Biochemist: Which surface of the target does the binder cover? The target is an SCP2 domain-containing protein from a Gammaproteobacteria bacterium, and the binder is a nanobody.

Target sequence: MDGKQVNKMADQRQAGTSYQLAQEIFVQGLAGDPANREFMGRHNRTIQFEIEGEPPFIVEVRDGRVAMREGVLADPDLGVKANPDVFRQVFRGLMSPGEAWMDDKWWVGGAFSDYVGTSWMMRLIKAGIRSRMQQIW

Starting nanobody: EVQLVESGGGLVQPGGSLRLSCAASGYDVSSDTMGWYRQAPGKGREFVAAITRGGGTVYADSVKGRFTISRDNSKNTVYLQMNSLRAEDTAVYYCAAIFWGRDWTTYWGQGTQVTVSS

This is the structural model for those sequences.
């Protein structure tokens, strides 16, 4: 299955799932850079991600460490609902998390989704992207 | 008023099967995510399986390949088919409706006991 149309479709699929991209940013980038540890440690929170058409997953930030798993928490601290295109644009650094939120392109909720909690989560994402980009160059 | 009523629990021998049902009233099971959770004695409630608004499914590692979640919108009911049951599957099983509207709201059923014993 290797025609021009097939390669175009394969390239889109090779962009990875939202879970794989989140692993790259949160685990390899954010948690893989010691410079982020103090900021990560300011809160212990669960973040539920629900990405349309994809298996939902959980990112847990605790004591300056990150763990991820597929699943659904009944009462996460924070939650993000998005379509996969918006998620990929944000997690590849093509759109800021703040732009996505202000333009209603993704939904942020949960018991700790006040200004402080939401800002902390958005800074984690941006820090993860920055650290990951530095690692691959 | 949202009500979720689980049924289909019982006593079964290891290797056996059960099908749990969760009948909803006051809530459309296709509105958002429906999930199954379980709680064994002396343990916290743990995730088992979920089916998303779009029909995607996700399972805890401990049940993958043995359990299947499904949804019948015409009956407003969610099912958990449990095959190859093991002693460690013994728990109270709870249905949950997880709604991510303006407020994050989770509705719970009363639970149904599943006991796997020889």
């Amino acid at each position: 299955m290797d025609g021009k149309q097939v390669n175009k479709m394969a390239d889109q699929r090779q962009a990875g799932t939202s879970y794989q991209l989140a692993q790259e940013i949160f685990v390899q980038g954010l948690a893989g850079d010691p410079a982020n540890r103090e900021f990560m440690g300011r809160h212990n929170r669960t973040i539920q991600f629900e990405i349309e058409g994809e298996p939902p997953f959980i990112v847990e930030v605790r004591d300056g460490r990150v763990a991820m798993r597929e699943g659904v928490l009944a009462d996460p601290d924070l939650g993000v609902k998005a379509n996969p295109d918006v998620f990929r644009q944000v997690f590849r650094g093509l759109m800021s998390p703040g732009e996505a939120w202000m333009d209603d392109k993704w939904w942020v909720g949960g018991a700790f989704s006040d200004y402080v909690g939401t800002s902390w989560m958005m800074r984690l994402i941006k820090a993860g992207i920055r650290s990951r980009m530095q690692q691959i160059w | 008023e949202v009500q979720l009523v689980e049924s289909g629990g019982g006593l079964v021998q290891p290797g056996g099967s059960l099908r749990l049902s969760c009948a909803a009233s006051g809530y459309d099971v296709s509105s958002d995510t429906m999930g199954w959770y379980r709680q064994a004695p002396g343990k916290g409630r743990e995730f088992v399986a979920a089916i998303t608004r779009g029909g995607g499914t996700v399972y805890a590692d401990s049940v993958k390949g043995r359990f299947t979640i499904s949804r019948d919108n015409s009956k407003n009911t969610v099912y958990l088919q449990m095959n190859s049951l093991r002693a460690e599957d013994t728990a109270v099983y709870y249905c949950a409706a997880i709604f991510w509207g303006r407020d994050w709201t989770t509705y719970w059923g009363q639970g149904t006991q599943v006991t796997v014993s020889s």

Structural biologist: It covers several strands and their neighbouring loops. The target's strands present Q48, E50, E70 and K81, while its loops offer P56, V72, A74, P76 and exposed backbone. The nanobody meets them with its CDRs and part of its framework. Numbering is sequential along each chain, with no antibody scheme. All structures here are models, so every effect on binding is predicted rather than measured.

Biochemist: The first round swaps T to I at position 106, in CDR3. What does the threonine touch?

Structural biologist: It hydrogen-bonds to the backbone of the target's A74. The swap is expected to reduce affinity. Isoleucine rests against A74 but has no hydroxyl, and the missing bond probably explains the cost.

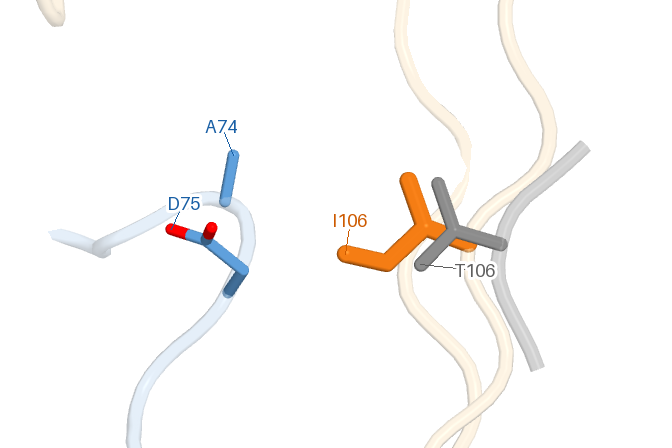
T to I at position 106 near the target's A74 and D75, with the old side chain gray, the new one orange and target residues blue. Dashes in these pictures mark polar contacts in a single prediction; some don't hold up in repeat predictions, and the text doesn't count them.

Biochemist: What about V to A at position 58, in CDR2?

Structural biologist: Valine lies against the target's P56, E70 and G71. Predicted affinity rises, and this becomes the parent sequence. Alanine keeps those neighbours, and the backbone of the binder's Y59 gains a hydrogen bond to E70. Less bulk may let the loop settle closer.

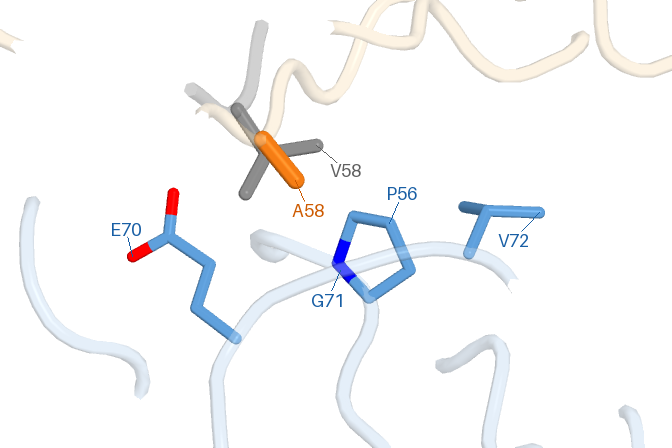
V to A at position 58, with the target's P56, E70, G71 and V72.

Biochemist: And T to K at position 33, in CDR1?

Structural biologist: The threonine hydrogen-bonds to the target's E50 and touches V72. Predicted affinity falls sharply. Lysine meets both residues but forms no salt bridge, and the hydrogen bonds from binder positions 33 and 59 disappear. It is probably too long to use the opposite charge nearby.

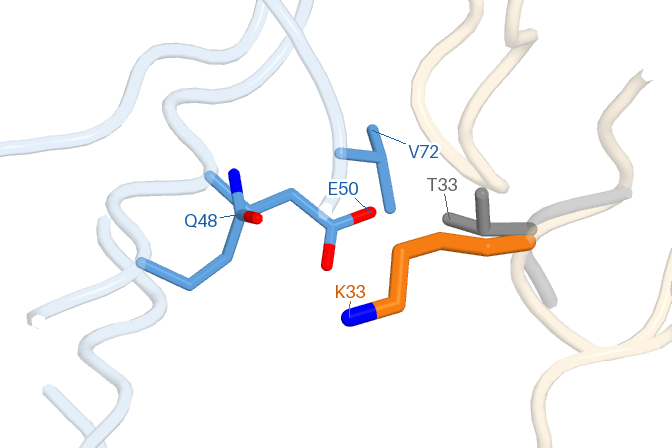
T to K at position 33, with the target's Q48, E50 and V72.

Biochemist: Next is T to L at position 52, in CDR2.

Structural biologist: This threonine sits against the target's E50 and P56. The variant is a poorer predicted binder. Leucine retains only P56, perhaps because a larger, nonpolar group fits badly beside the glutamate.

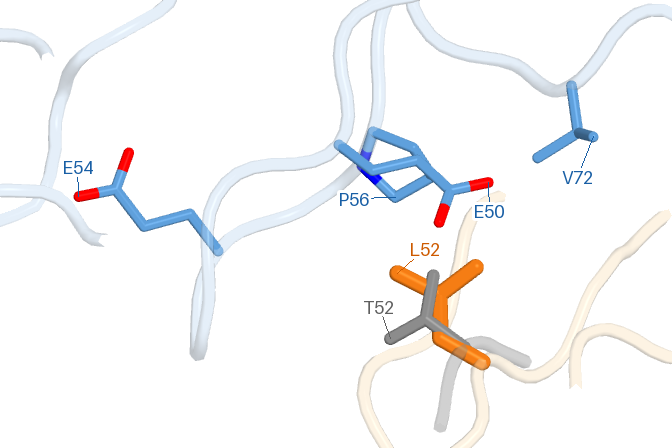
T to L at position 52, with the target's E50, E54, P56 and V72.

Biochemist: How does G to R at position 56, also in CDR2, fare?

Structural biologist: The glycine only grazes the target's E54 and P56. Arginine is expected to reduce affinity, so glycine stays. The new side chain lies along the target's G53, E54 and P55 and hydrogen-bonds to the G53 backbone. These added contacts do not explain the loss, though confining a long, charged chain may be costly.

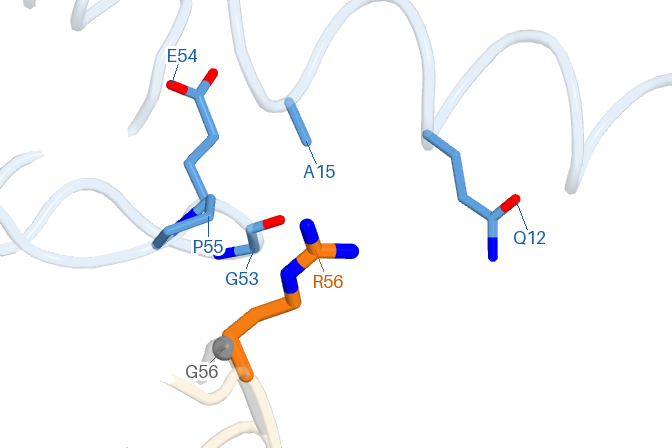
G to R at position 56, with target residues including G53, E54 and P55.

Biochemist: Over in CDR3, what about G to H at position 101?

Structural biologist: Glycine just brushes the target's W107. Predicted affinity is essentially unchanged, and histidine finds no lasting contact.

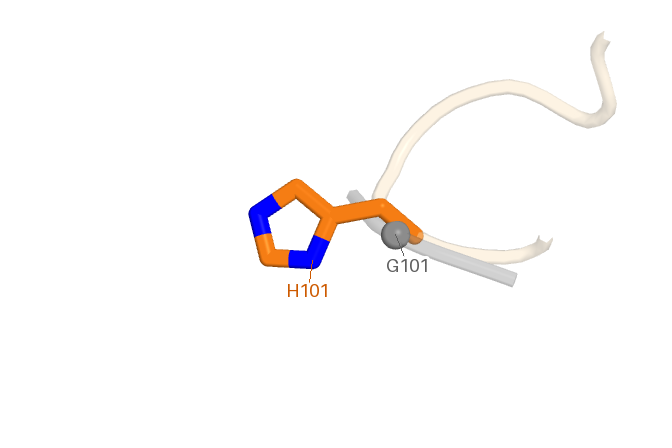
G to H at position 101, with no target residue near enough to draw.

Biochemist: And G to R at position 101?

Structural biologist: Against that same marginal glycine contact, predicted affinity holds level. Arginine also only skims the target's W107.

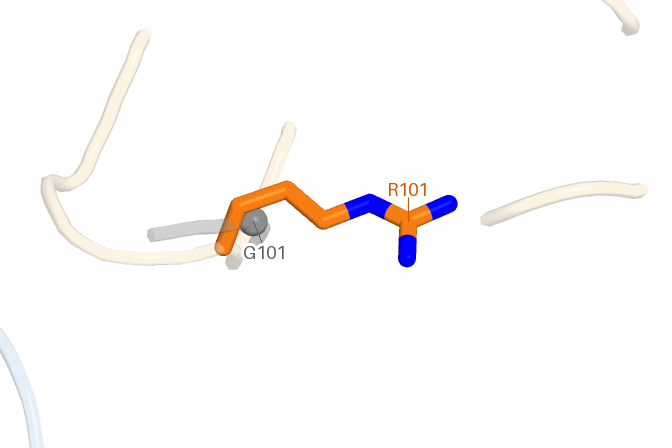
G to R at position 101, with no target residue within drawing range.

Biochemist: Then G to Y at position 101?

Structural biologist: Again the comparison is glycine at the edge of the target's W107, and the variant is a comparable predicted binder. Tyrosine gains no stable partner. The position seems to lie outside the working interface, and none of these swaps is kept.

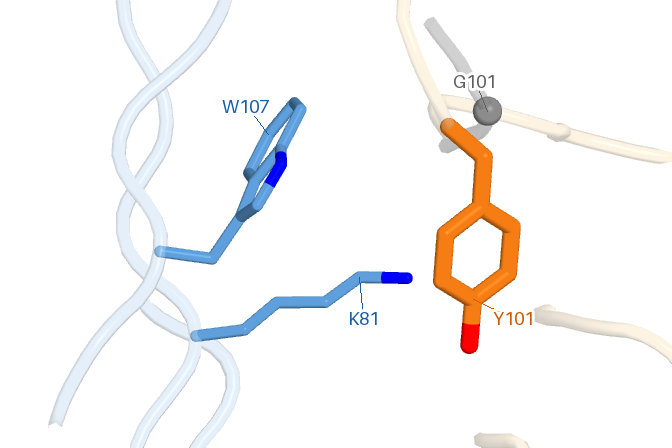
G to Y at position 101, with the target's K81 and W107.

Biochemist: What does Y to F at position 59, in CDR2, do?

Structural biologist: The tyrosine hydrogen-bonds through its backbone to the target's E70. Expected affinity stays about the same, and the parent sequence stands. Phenylalanine preserves the bond, which needs no side-chain hydroxyl.

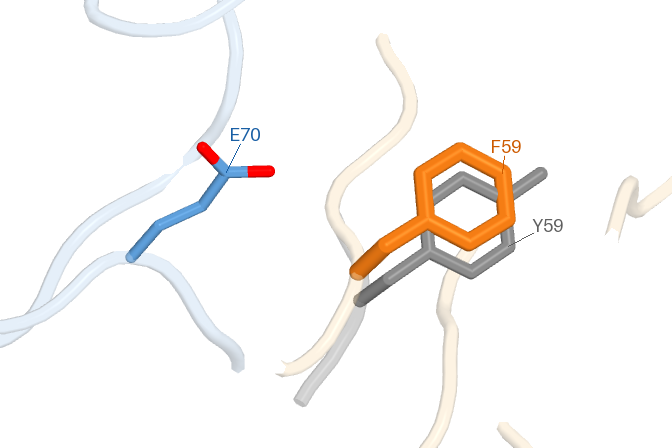
Y to F at position 59, with the target's E70.

Biochemist: Now D to G at position 32, in CDR1.

Structural biologist: Aspartate forms a salt bridge with the target's K81 but also lies near the negative E50. Predicted affinity hardly moves, and aspartate is retained. Glycine has no consistent contact, so losing the attraction and the repulsion together may roughly cancel.

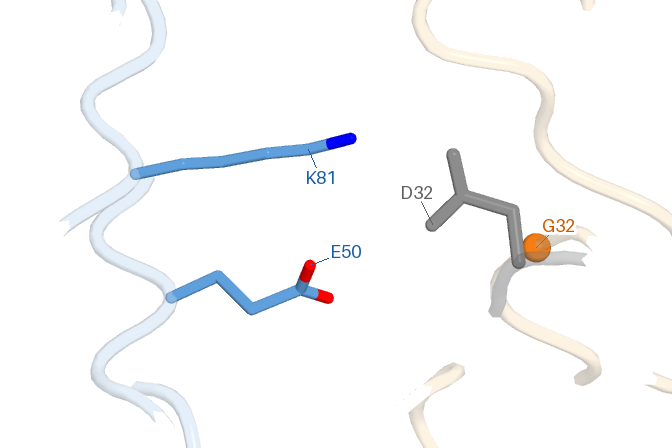
D to G at position 32, with the target's E50 and K81.

Biochemist: What about T to R at position 106?

Structural biologist: The threonine holds the backbone of the target's A74. This is a far poorer predicted binder. Arginine hydrogen-bonds to the backbones of both L73 and A74, and the binder's R53 gains a salt bridge with the target's E52. However, the binder's T33 leaves V72, Y59 loses its bond to E70, and W104 loses one to A74. Accommodating arginine apparently shifts the whole pose.

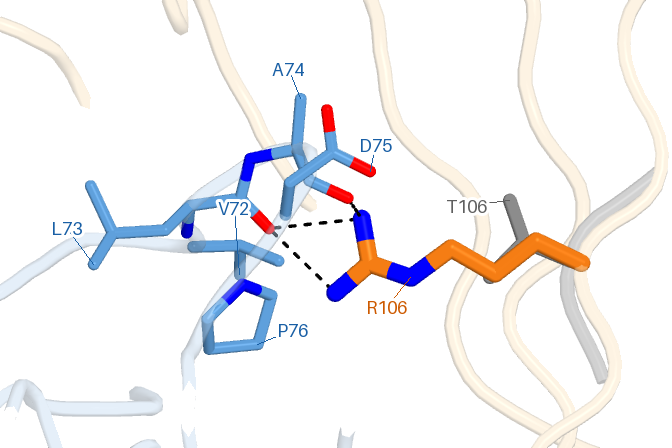
T to R at position 106, with the old binder laid onto the new pose beside the target's V72 through P76.

Biochemist: This round swaps A to L at position 58.

Structural biologist: Alanine nestles against the target's P56, E70 and G71. Predicted affinity falls steeply. The complex cannot be placed reliably, so there are no trustworthy contacts to describe, but crowding is a plausible cause.

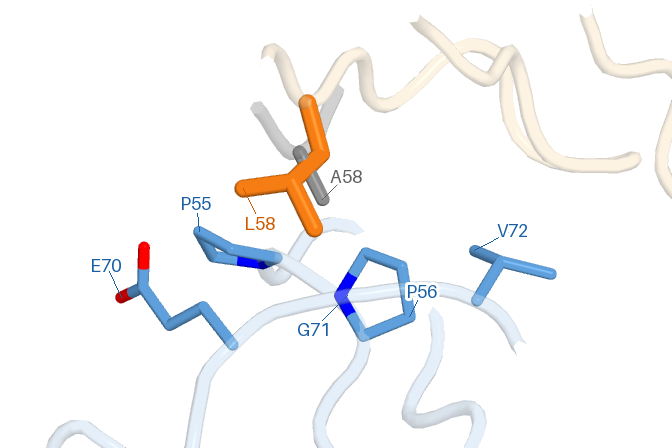
A to L at position 58, with the target's P55, P56 and E70 through V72.

Biochemist: And A to Y at position 58?

Structural biologist: Replacing the same alanine beside the target's P56, E70 and G71 is expected to reduce affinity greatly. Tyrosine lies along the target's E54, P55 and P56 instead, hydrogen-bonding to the E54 backbone. The binder's Y59 loses its bond to E70, and T52 leaves P56. The ring probably cannot fit where alanine sits.

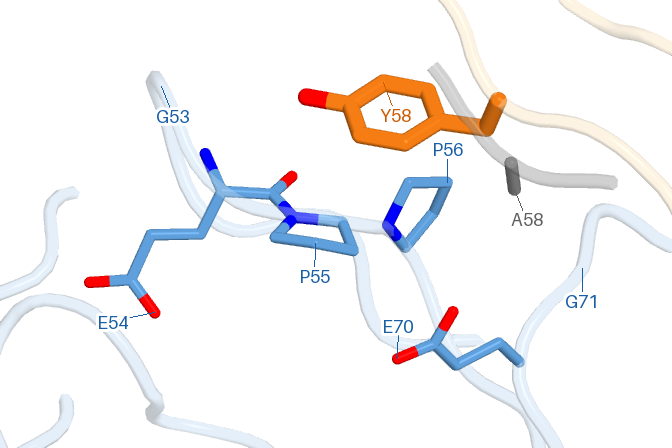
A to Y at position 58, with the target's G53 through P56, E70 and G71.

Biochemist: What about A to G at position 58?

Structural biologist: This removes the methyl facing the target's P56, E70 and G71. Predicted affinity is about level, and alanine stays. Glycine only lightly meets P56 and E70, suggesting that leaving room matters more here than filling it.

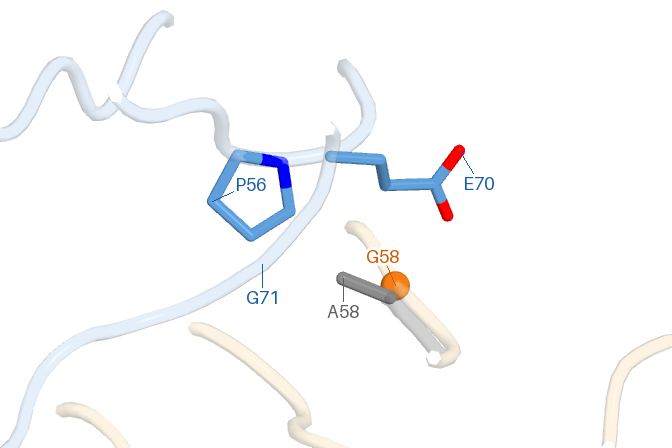
A to G at position 58, with the target's P56, E70 and G71.

Biochemist: How about G to A at position 56?

Structural biologist: Glycine makes only glancing contact with the target's E54 and P56. The swap is expected to enhance affinity and joins the parent sequence. Alanine settles against the target's G53 and E54. A methyl probably adds packing without arginine's bulk and flexibility.

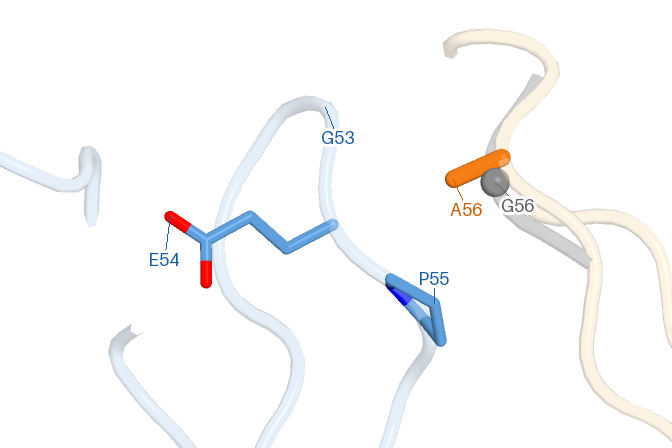
G to A at position 56, with the target's G53, E54 and P55.

Biochemist: Next comes W to I at position 104, in CDR3.

Structural biologist: Tryptophan spreads across the target's P76, L78, G79, G109 and G110. The variant is a better predicted binder and becomes the parent sequence. Isoleucine touches just P76 and G110. The contacts alone do not explain the gain, although a smaller hydrophobic group may sit more easily between these loops.

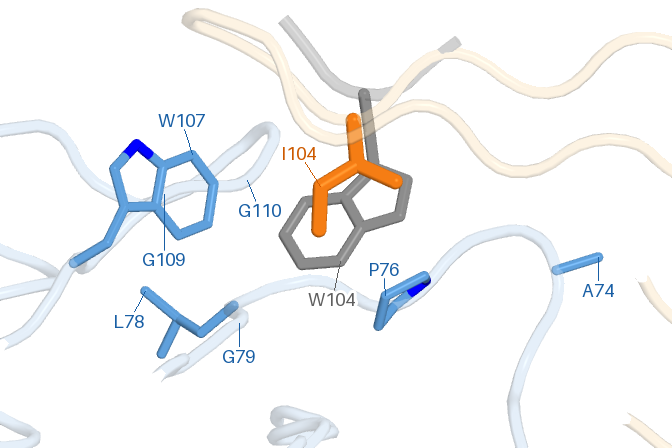
W to I at position 104, with target residues including P76, L78, G79, G109 and G110.

Biochemist: And A to V at position 50, in CDR2?

Structural biologist: Alanine rests on the target's V72. Predicted affinity falls a long way, so the swap is dropped. Valine reaches the target's P56 as well, but the binder's F47 loses V72, and A58 and Y59 both lose E70. The extra bulk seems to wedge the surfaces apart.

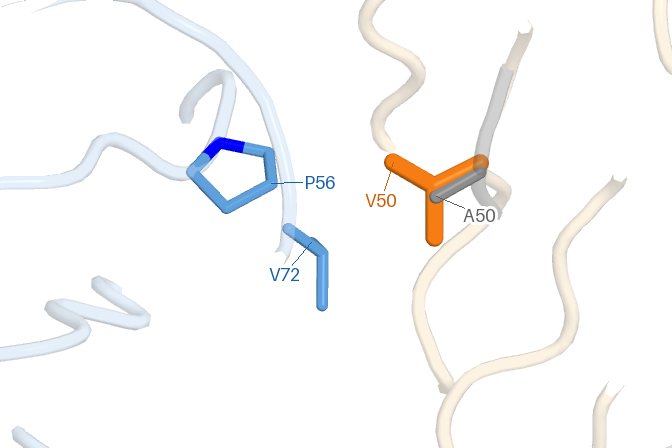
A to V at position 50, with the target's P56 and V72.

Biochemist: Which design comes out best overall?

Structural biologist: The one combining V to A at position 58, G to A at position 56 and W to I at position 104. It is a far better predicted binder than the start, with a confidently modelled interface.

Final nanobody: EVQLVESGGGLVQPGGSLRLSCAASGYDVSSDTMGWYRQAPGKGREFVAAITRGGATAYADSVKGRFTISRDNSKNTVYLQMNSLRAEDTAVYYCAAIFWGRDITTYWGQGTQVTVSS

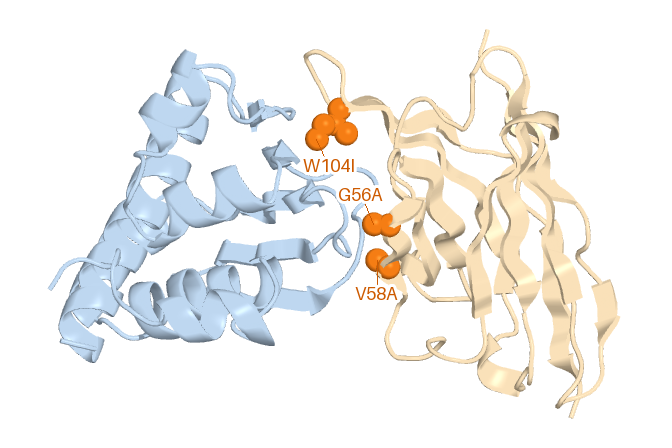
The final complex, with the target pale blue, the binder pale orange and side chains that differ from the start as orange spheres.

Biochemist: So what does this target want from a binder?

Structural biologist: The predictions favor a close fit made with compact side chains. On the binder, that means alanine at 50 against the target's V72, alanine at 56 beside G53 and E54, and alanine or glycine at 58, leaving room for the backbone at 59 to bond with E70. They favor threonines at 33 and 106, hydrogen-bonding to the target's E50 and A74 backbone, threonine at 52 against P56, and isoleucine over tryptophan at 104.

The binder's W100 also covers the target's strands, while Y37, F47, I98 and W108 line the loop around V72 and A74, and K64 pairs with E70. None of these is varied, so their importance is inferred from contacts alone. Binder positions 32 and 101, and the side chain at 59, tolerate the swaps tried. The predictions argue against extra bulk at 50, 52 and 58 and long positive side chains at 33, 56 and 106, even where these add contacts.